Shaping a minibinder to a DUF1877 family protein

The surface covered by this 88-residue helical binder belongs to a DUF1877 family protein from Micrococcales. It combines strands and connecting loops, rich in nonpolar side chains, with a neighbouring, mostly helical patch that carries several charges.

Target sequence: MGIRYYAYPLAPEFVERAMDDPRPFLSDDPLADAWGLGRPQRADMLYLDKCWSLLQRLTHPPGGRPRPAHALVAGQVTHVGGGWIPWIDVLTPPDVDDVARDLALLDRSHVEARFAPVGGGFDEGRDEREYVAQYLGKAQEFSAQMQRRGWGLVYLIG

Starting binder: SKNKEILEKLKEEYKRVRSKGSSEEEKINFFKRALEFLIFLLKDPENVTEEIKSRVAVYQQVKSRAGRKKVIIKKGKEIIELMEEILE

Modelled complex:
């Protein structure tokens, strides 16, 4: 019952169609794809769980402009009666190239700097930093794979 | 009803912006206003279906781009039609 992130590969010949309507390039059941309910987890997708919002923070410095990697996780649901409308967007092959290059510049030290403890108290954010580091790695792997293929992607926050 | 009056004003705006002579800025502003009103109507859960949510997710990603101007007017008309169904 939470807002999660899913991304799927987009071959370059389908970019124009996906820009018009991205829905055919998403799964009917993204959570099942990610969790492998009764079948192997789909290998050609990116699942970021609820970490997408923390990756937004990682890629958008306080008081500054978002870095290129932010485009991978840019977006927010629109709340309506009884639920929300998901965010769906397309990254073109050039967009993916920019994202992959920028993500490759990030490492554990960036995560630790951005999510350093605020206030006093014993390291209350340790689990959060481990969580972000894990999913940053997954985003780096997927974006690098799409970059090497010259592909785009479609993503859903919902 | 107030909502039906607003819809009628949007329908009149649609007629103006679909004609030759309307600027791209006018078309974009029409689209934004129509979408904003549709989202406002969806605050009422009785107006919300999975099909409508799916369509609105697509409309929210329509942006002014080279070659996308014709799509904005078409998608704006679709928004008008959805609101007519909601308010009937």
């Amino acid at each position: 019952m939470g807002i999660r992130y899913y991304a799927y590969p987009l071959a370059p010949e389908f970019v124009e169609r996906a820009m018009d309507d991205p829905r055919p390039f998403l799964s009917d059941d993204p959570l099942a794809d990610a969790w492998g309910l009764g079948r192997p987890q789909r290998a050609d997708m990116l699942y970021l769980d609820k970490c997408w919002s923390l990756l937004q923070r990682l890629t958008h410095p306080p008081g500054g402009r978002p870095r290129p990697a932010h485009a991978l996780v840019a977006g927010q649901v629109t709340h309506v009666g009884g639920g929300w409308i998901p965010w769906i967007d397309v990254l073109t092959p050039p967009d993916v190239d920019d994202v992959a290059r920028d993500l490759a510049l990030l490492d554990r030290s960036h995560v630790e700097a951005r999510f350093a403890p605020v206030g006093g108290g014993f390291d209350e954010g340790r689990d959060e930093r481990e969580y972000v580091a894990q999913y940053l790695g997954k985003a780096q792997e997927f974006s690098a794979q799409m970059q090497r293929r010259g592909w785009g992607l479609v993503y859903l926050i919902g | 009803s107030k909502n039906k009056e607003i819809l009628e004003k949007l329908k009149e705006e649609y007629k103006r912006v679909r004609s030759k002579g309307s600027s791209e800025e006018e078309k974009i502003n029409f689209f934004k206003r129509a979408l904003e009103f549709l989202i406002f109507l969806l605050k009422d859960p009785e107006n919300v279906t999975e099909e409508i949510k799916s369509r609105v997710a697509v409309y929210q990603q329509v942006k002014s781009r080279a070659g996308r101007k014709k799509v904005i007017i078409k998608k704006g008309k679709e928004i008008i039609e959805l609101m007519e169904e909601i308010l009937e």

Each round makes a few replacements in the running best, which is initially the starting binder. All structures and binding outcomes are in silico predictions, not measurements.

Round 1 changes the binder's Leu42 to Met, Val48 to Gly and Arg55 to Val, and the variant underperforms badly in silico. Leu42 and Val48 originally rest against the target's Val80. Glycine removes part of that nonpolar cover, which may matter, but the variant cannot be placed reliably on the target, so its contacts are unknown.

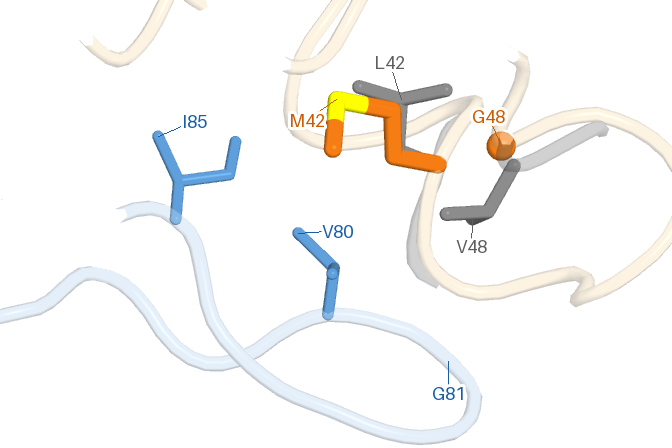
Leu42 to Met and Val48 to Gly, overlaid on the earlier pose, with old side chains gray, new ones orange and target Val80, Gly81 and Ile85 blue. Each close-up shows one of several predicted models, with close polar atoms joined by dashes; only those that persist from model to model count as bonds in the text.

Round 2 tries Val48 to Ile, Ser54 to Asp and Arg68 to Val, giving a large predicted loss. Ile48 reaches the target's Gly81 as well as Val80. However, Asp54 only grazes target Arg23, to which serine makes a hydrogen bond, and Val68 gives up arginine's packing and hydrogen bond with target Met19. Either lost link could contribute.

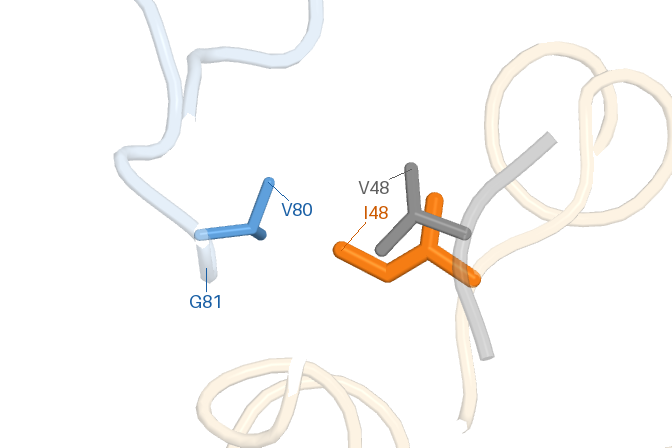
Val48 to Ile beside target Val80 and Gly81.

In round 3, Lys53 to Arg and Ser54 to Asp are predicted to diminish binding sharply. Position 53 trades packing against target Ile85 for a hydrogen bond to the backbone of target Trp84. Aspartate again scarcely meets the target's Arg23, a reminder that opposite charges need suitable geometry to pair.

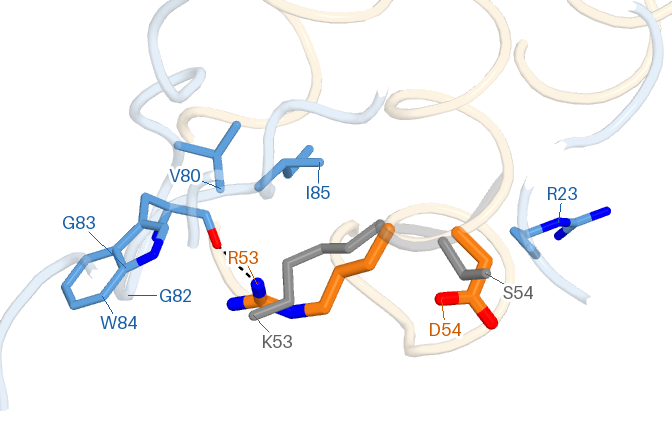
Lys53 to Arg and Ser54 to Asp near target Arg23, Trp84 and Ile85.

Round 4 combines Val48 to Ile, Ser54 to Glu and Gly76 to Ser, and it underperforms in silico. The longer glutamate does form a salt bridge with target Arg23, Ile48 adds contact with target Gly81, and position 76 stays off the interface. These contacts do not explain the loss.

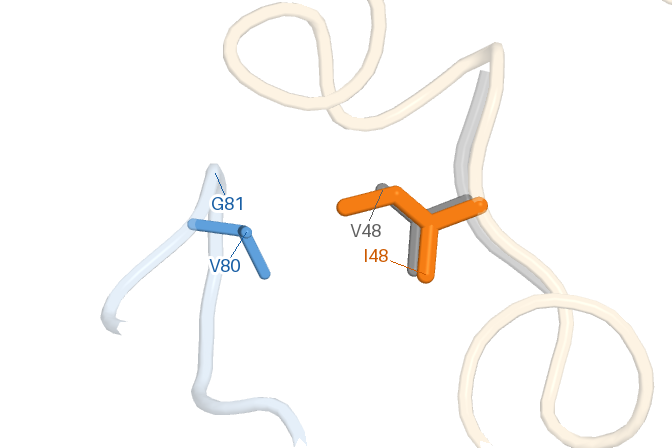
Val48 to Ile with target Val80 and Gly81.

Round 5 brings Lys43 to Arg and Ala57 to Trp, which are predicted to destabilize the complex. Arg43 loses lysine's hydrogen bond to the backbone of target His79. Trp57 spreads onto the target's Pro22 and Arg23 while the binder's Val58 loses its hold on them, suggesting that the bulky ring displaces its neighbour.

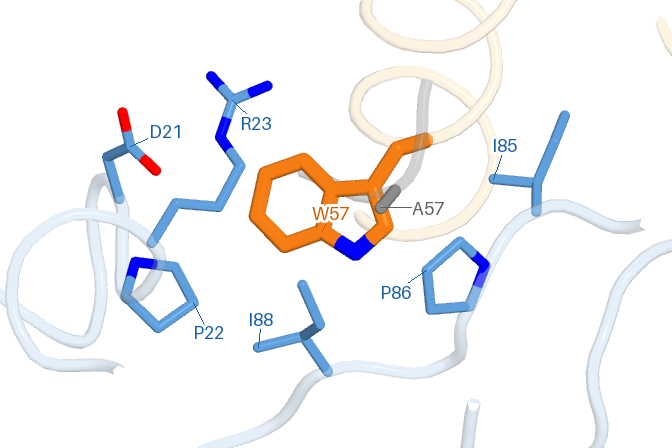
Ala57 to Trp among target Pro22, Arg23 and Ile88.

Round 6 changes Lys53 to Leu and Arg65 to Lys, for a predicted gain. Leu53, on the binder's third helix, lies against both Trp84 and Ile85 of the target, a plausible match for a wholly nonpolar side chain. Lys65, in the following loop, leaves target Met19 for a salt bridge with target Asp89. Either may help, although the binder's Val48 loses contact with target Val80. Both replacements enter the running best.

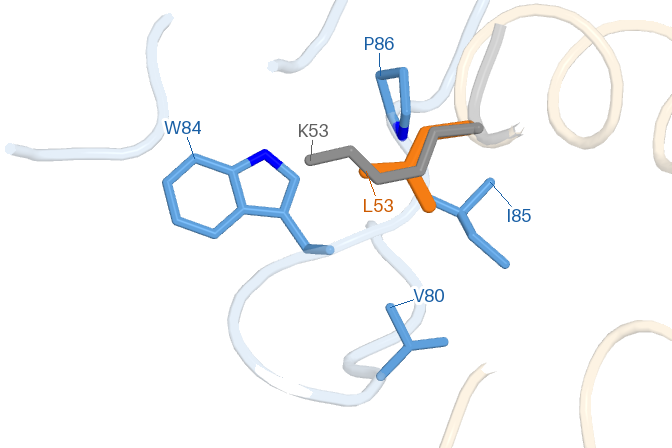
Lys53 to Leu beside target Trp84 and Ile85.

In round 7, Ala57 to Pro and Gln60 to Met are predicted to destabilize the complex greatly. Proline loses alanine's fit against target Pro86 and Ile88 and may distort the third helix, whose Leu53 and Ser54 also lose contacts. Methionine touches the target's Thr78 and Ile85 but lacks glutamine's hydrogen bond to Thr78.

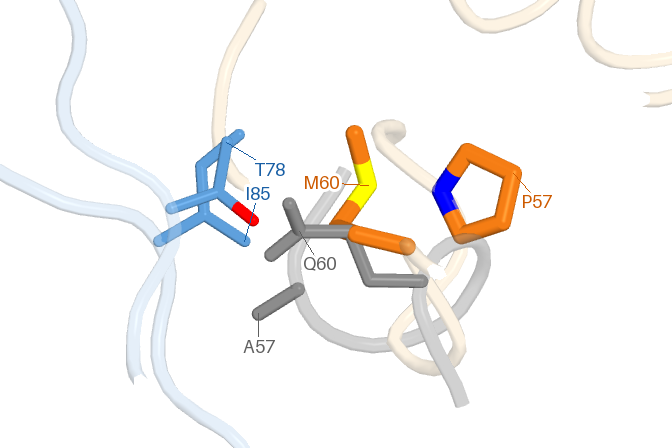
Ala57 to Pro and Gln60 to Met near target Thr78 and Ile85, with the old binder overlaid on the new pose.

Round 8 tests Leu41 to Val and Lys43 to Gln, and predicted binding is essentially unchanged. Position 41 has no lasting contact in either form, while Gln43, like the lysine, only brushes the target around Gly81. Neither replacement is carried forward.

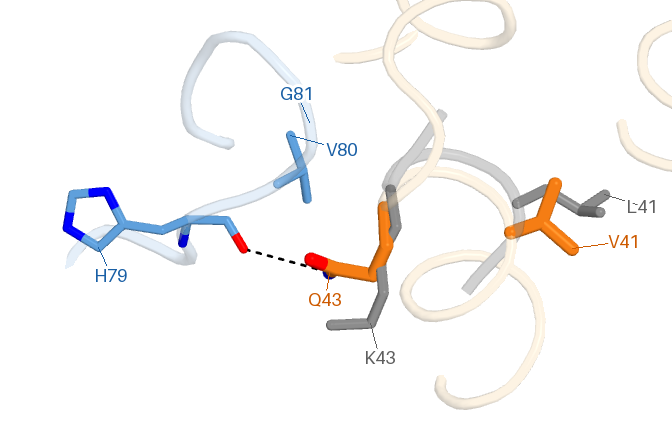
Lys43 to Gln and Leu41 to Val, with target His79, Val80 and Gly81.

Round 9 changes Leu42 to Lys, Lys43 to Ile and Ser54 to Ala, and the predicted loss is large. No dependable bound arrangement emerges, so only the old contacts offer clues. Lysine puts a charge where leucine covers target Val80, and alanine lacks the hydroxyl that bonds to target Arg23.

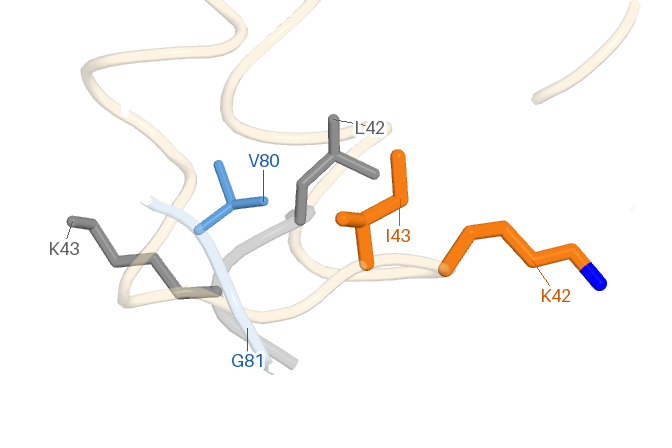
Leu42 to Lys and Lys43 to Ile, overlaid on the earlier pose beside target Val80 and Gly81.

With Lys43 to Leu and Ala57 to Asn, round 10 underperforms by a wide margin in silico. Here too the binder's placement is uncertain. Lys43 makes little contact in the running best, so the likelier cause is a larger, polar asparagine where alanine meets target Pro86 and Ile88, though the two replacements are not separated.

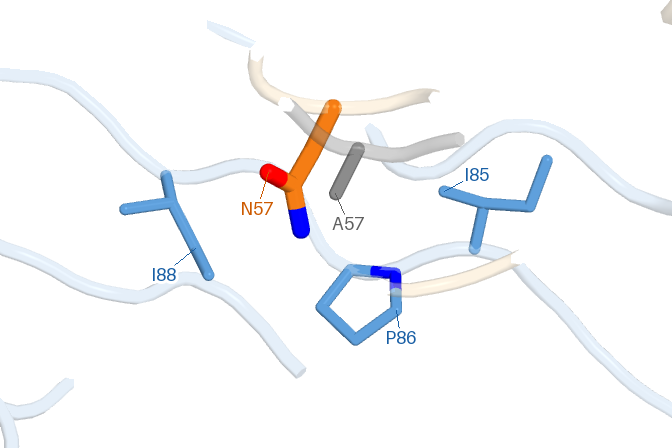
Ala57 to Asn near target Ile85, Pro86 and Ile88.

Round 11 introduces Lys43 to Gln, Val56 to Ala and Val58 to Thr, which together are predicted to boost binding. Gln43 hydrogen-bonds to the backbone of target His79, Ala56 keeps contact with target Ile85, and Thr58 stays against target Pro22 and Arg23. The binder's Gln60 gains packing against target Ile85 and Trp87, perhaps because the smaller residue at 56 lets the helix settle. Gln43 also appears in the neutral round 8, and no single replacement can take the credit. All three join the running best.

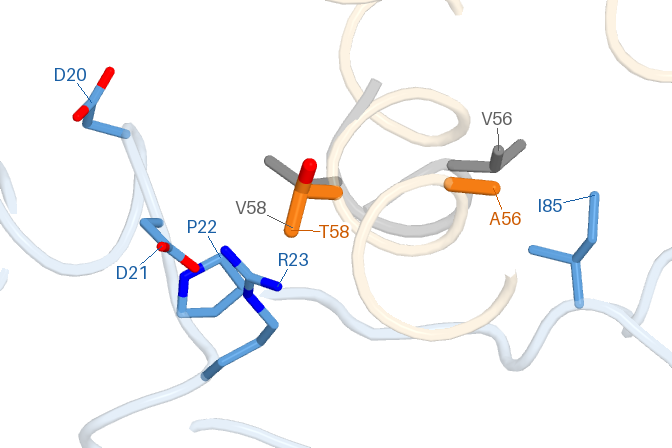
Val58 to Thr and Val56 to Ala, with target Pro22, Arg23 and Ile85.

Round 12 tries Leu53 to Phe, Gln60 to Val and Arg68 to Ile, and is predicted to diminish binding severely. Phe53 adds contact with target Val80, but the binder shifts, and Ile68 has no stable partner. Valine cannot reproduce glutamine's hydrogen bonds to the target's Thr78 and Pro86 backbone. As in round 7, losing a polar side chain at 60 may be costly.

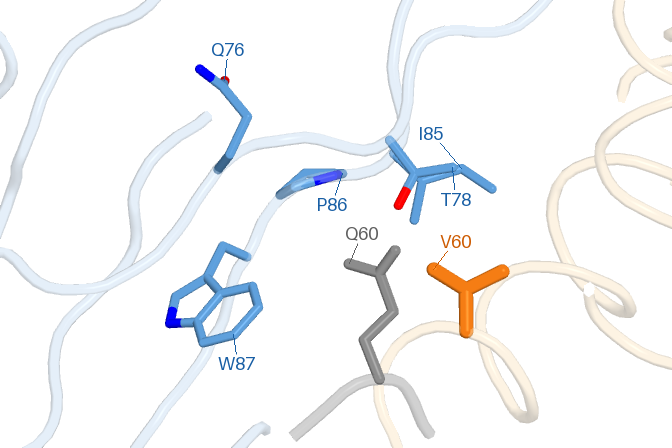
Gln60 to Val among target Thr78, Ile85, Pro86 and Trp87.

In round 13, Ala57 to Phe and Lys74 to Ala bring a large predicted loss. Like tryptophan before it, Phe57 reaches target Pro22 and Arg23, and the binder's Ser54 and Thr58 lose their contacts with that arginine, again suggesting crowding. Ala74 also removes a salt bridge to target Asp20.

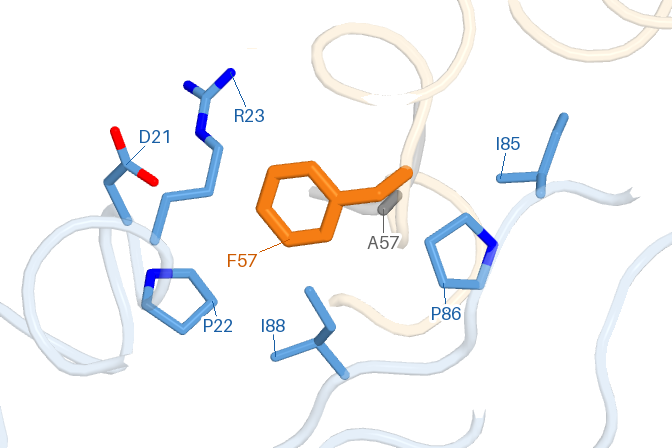
Ala57 to Phe among target Pro22, Arg23 and Ile88.

Round 14 changes Gln61 to Ala and Gly67 to Met, and the variant outperforms the running best in silico. Ala61 still sits against target Trp87 and Asp89, although the hydrogen bond to the backbone of target Ile88 is gone. Met67, on the fourth helix, adds a nonpolar contact with target Met19. Both new residues also suit helices, which may help, and both are kept.

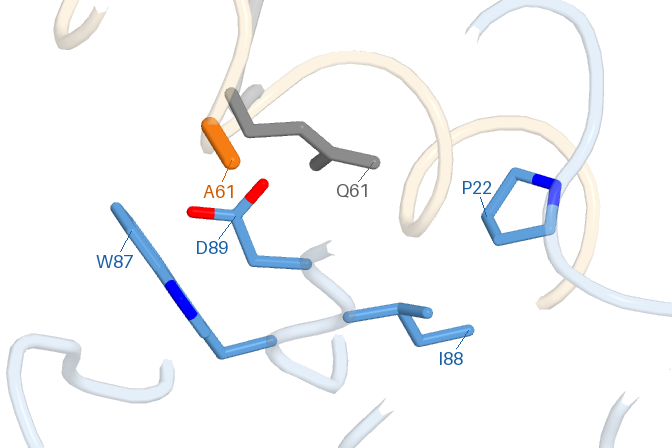
Gln61 to Ala beside target Trp87, Ile88 and Asp89.

Round 15 tests Arg68 to Lys and Lys75 to Leu, a pair predicted to destabilize the complex. Despite keeping the charge, Lys68 loses arginine's salt bridge to target Asp89 and its packing against target Met19. Leu75 gives up lysine's packing and backbone hydrogen bond with target Asp20. The fourth helix probably loses anchorage, and neither replacement is kept.

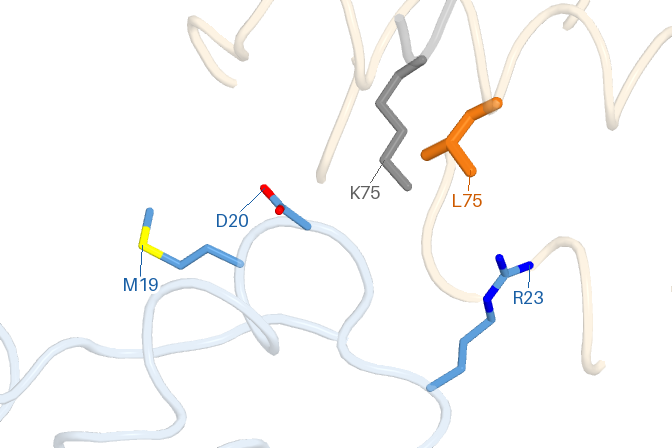
Lys75 to Leu near target Met19, Asp20 and Arg23.

The best design overall comes from round 14 and far outperforms the starting binder in silico. It carries Lys43 to Gln, Lys53 to Leu, Val56 to Ala, Val58 to Thr, Gln61 to Ala, Arg65 to Lys and Gly67 to Met.

Final binder: SKNKEILEKLKEEYKRVRSKGSSEEEKINFFKRALEFLIFLLQDPENVTEEILSRAATYQAVKSKAMRKKVIIKKGKEIIELMEEILE

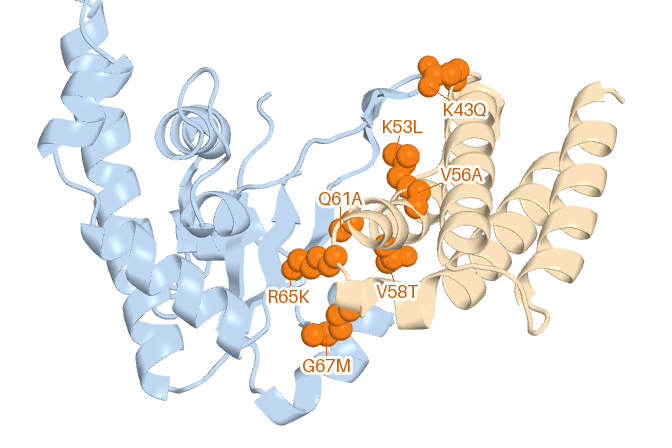
The final complex, with the target pale blue, the binder pale orange and side chains that differ from the start as orange spheres.

Because replacements come in groups, the preferences of single positions remain inferences. Along the target's strands, the predictions favor nonpolar cover, with binder Leu42 over target Val80 and Ile85 and binder Leu53 over target Trp84 and Ile85. They favor small side chains at binder positions 56, 57 and 61, especially alanine at 57, where every alternative tried accompanies a predicted loss. Around this packing they favor neutral hydrogen-bonding residues: binder Gln43 for the target's His79 backbone, Ser54 for its Arg23, and Gln60 for its Thr78 and nearby backbone.

Toward the helical patch, the predictions favor binder Met67 and Arg68 against target Met19, and positive side chains facing the target's acids. In the final model, binder Arg68 pairs with target Asp89, binder Lys65 now pairs with target Asp95, and binder Lys74 and Lys75 meet target Asp20. The predictions argue against bulk or proline at binder position 57, acids at 54, nonpolar residues at 60, and giving up Leu42, Arg68 or the lysines at 74 and 75.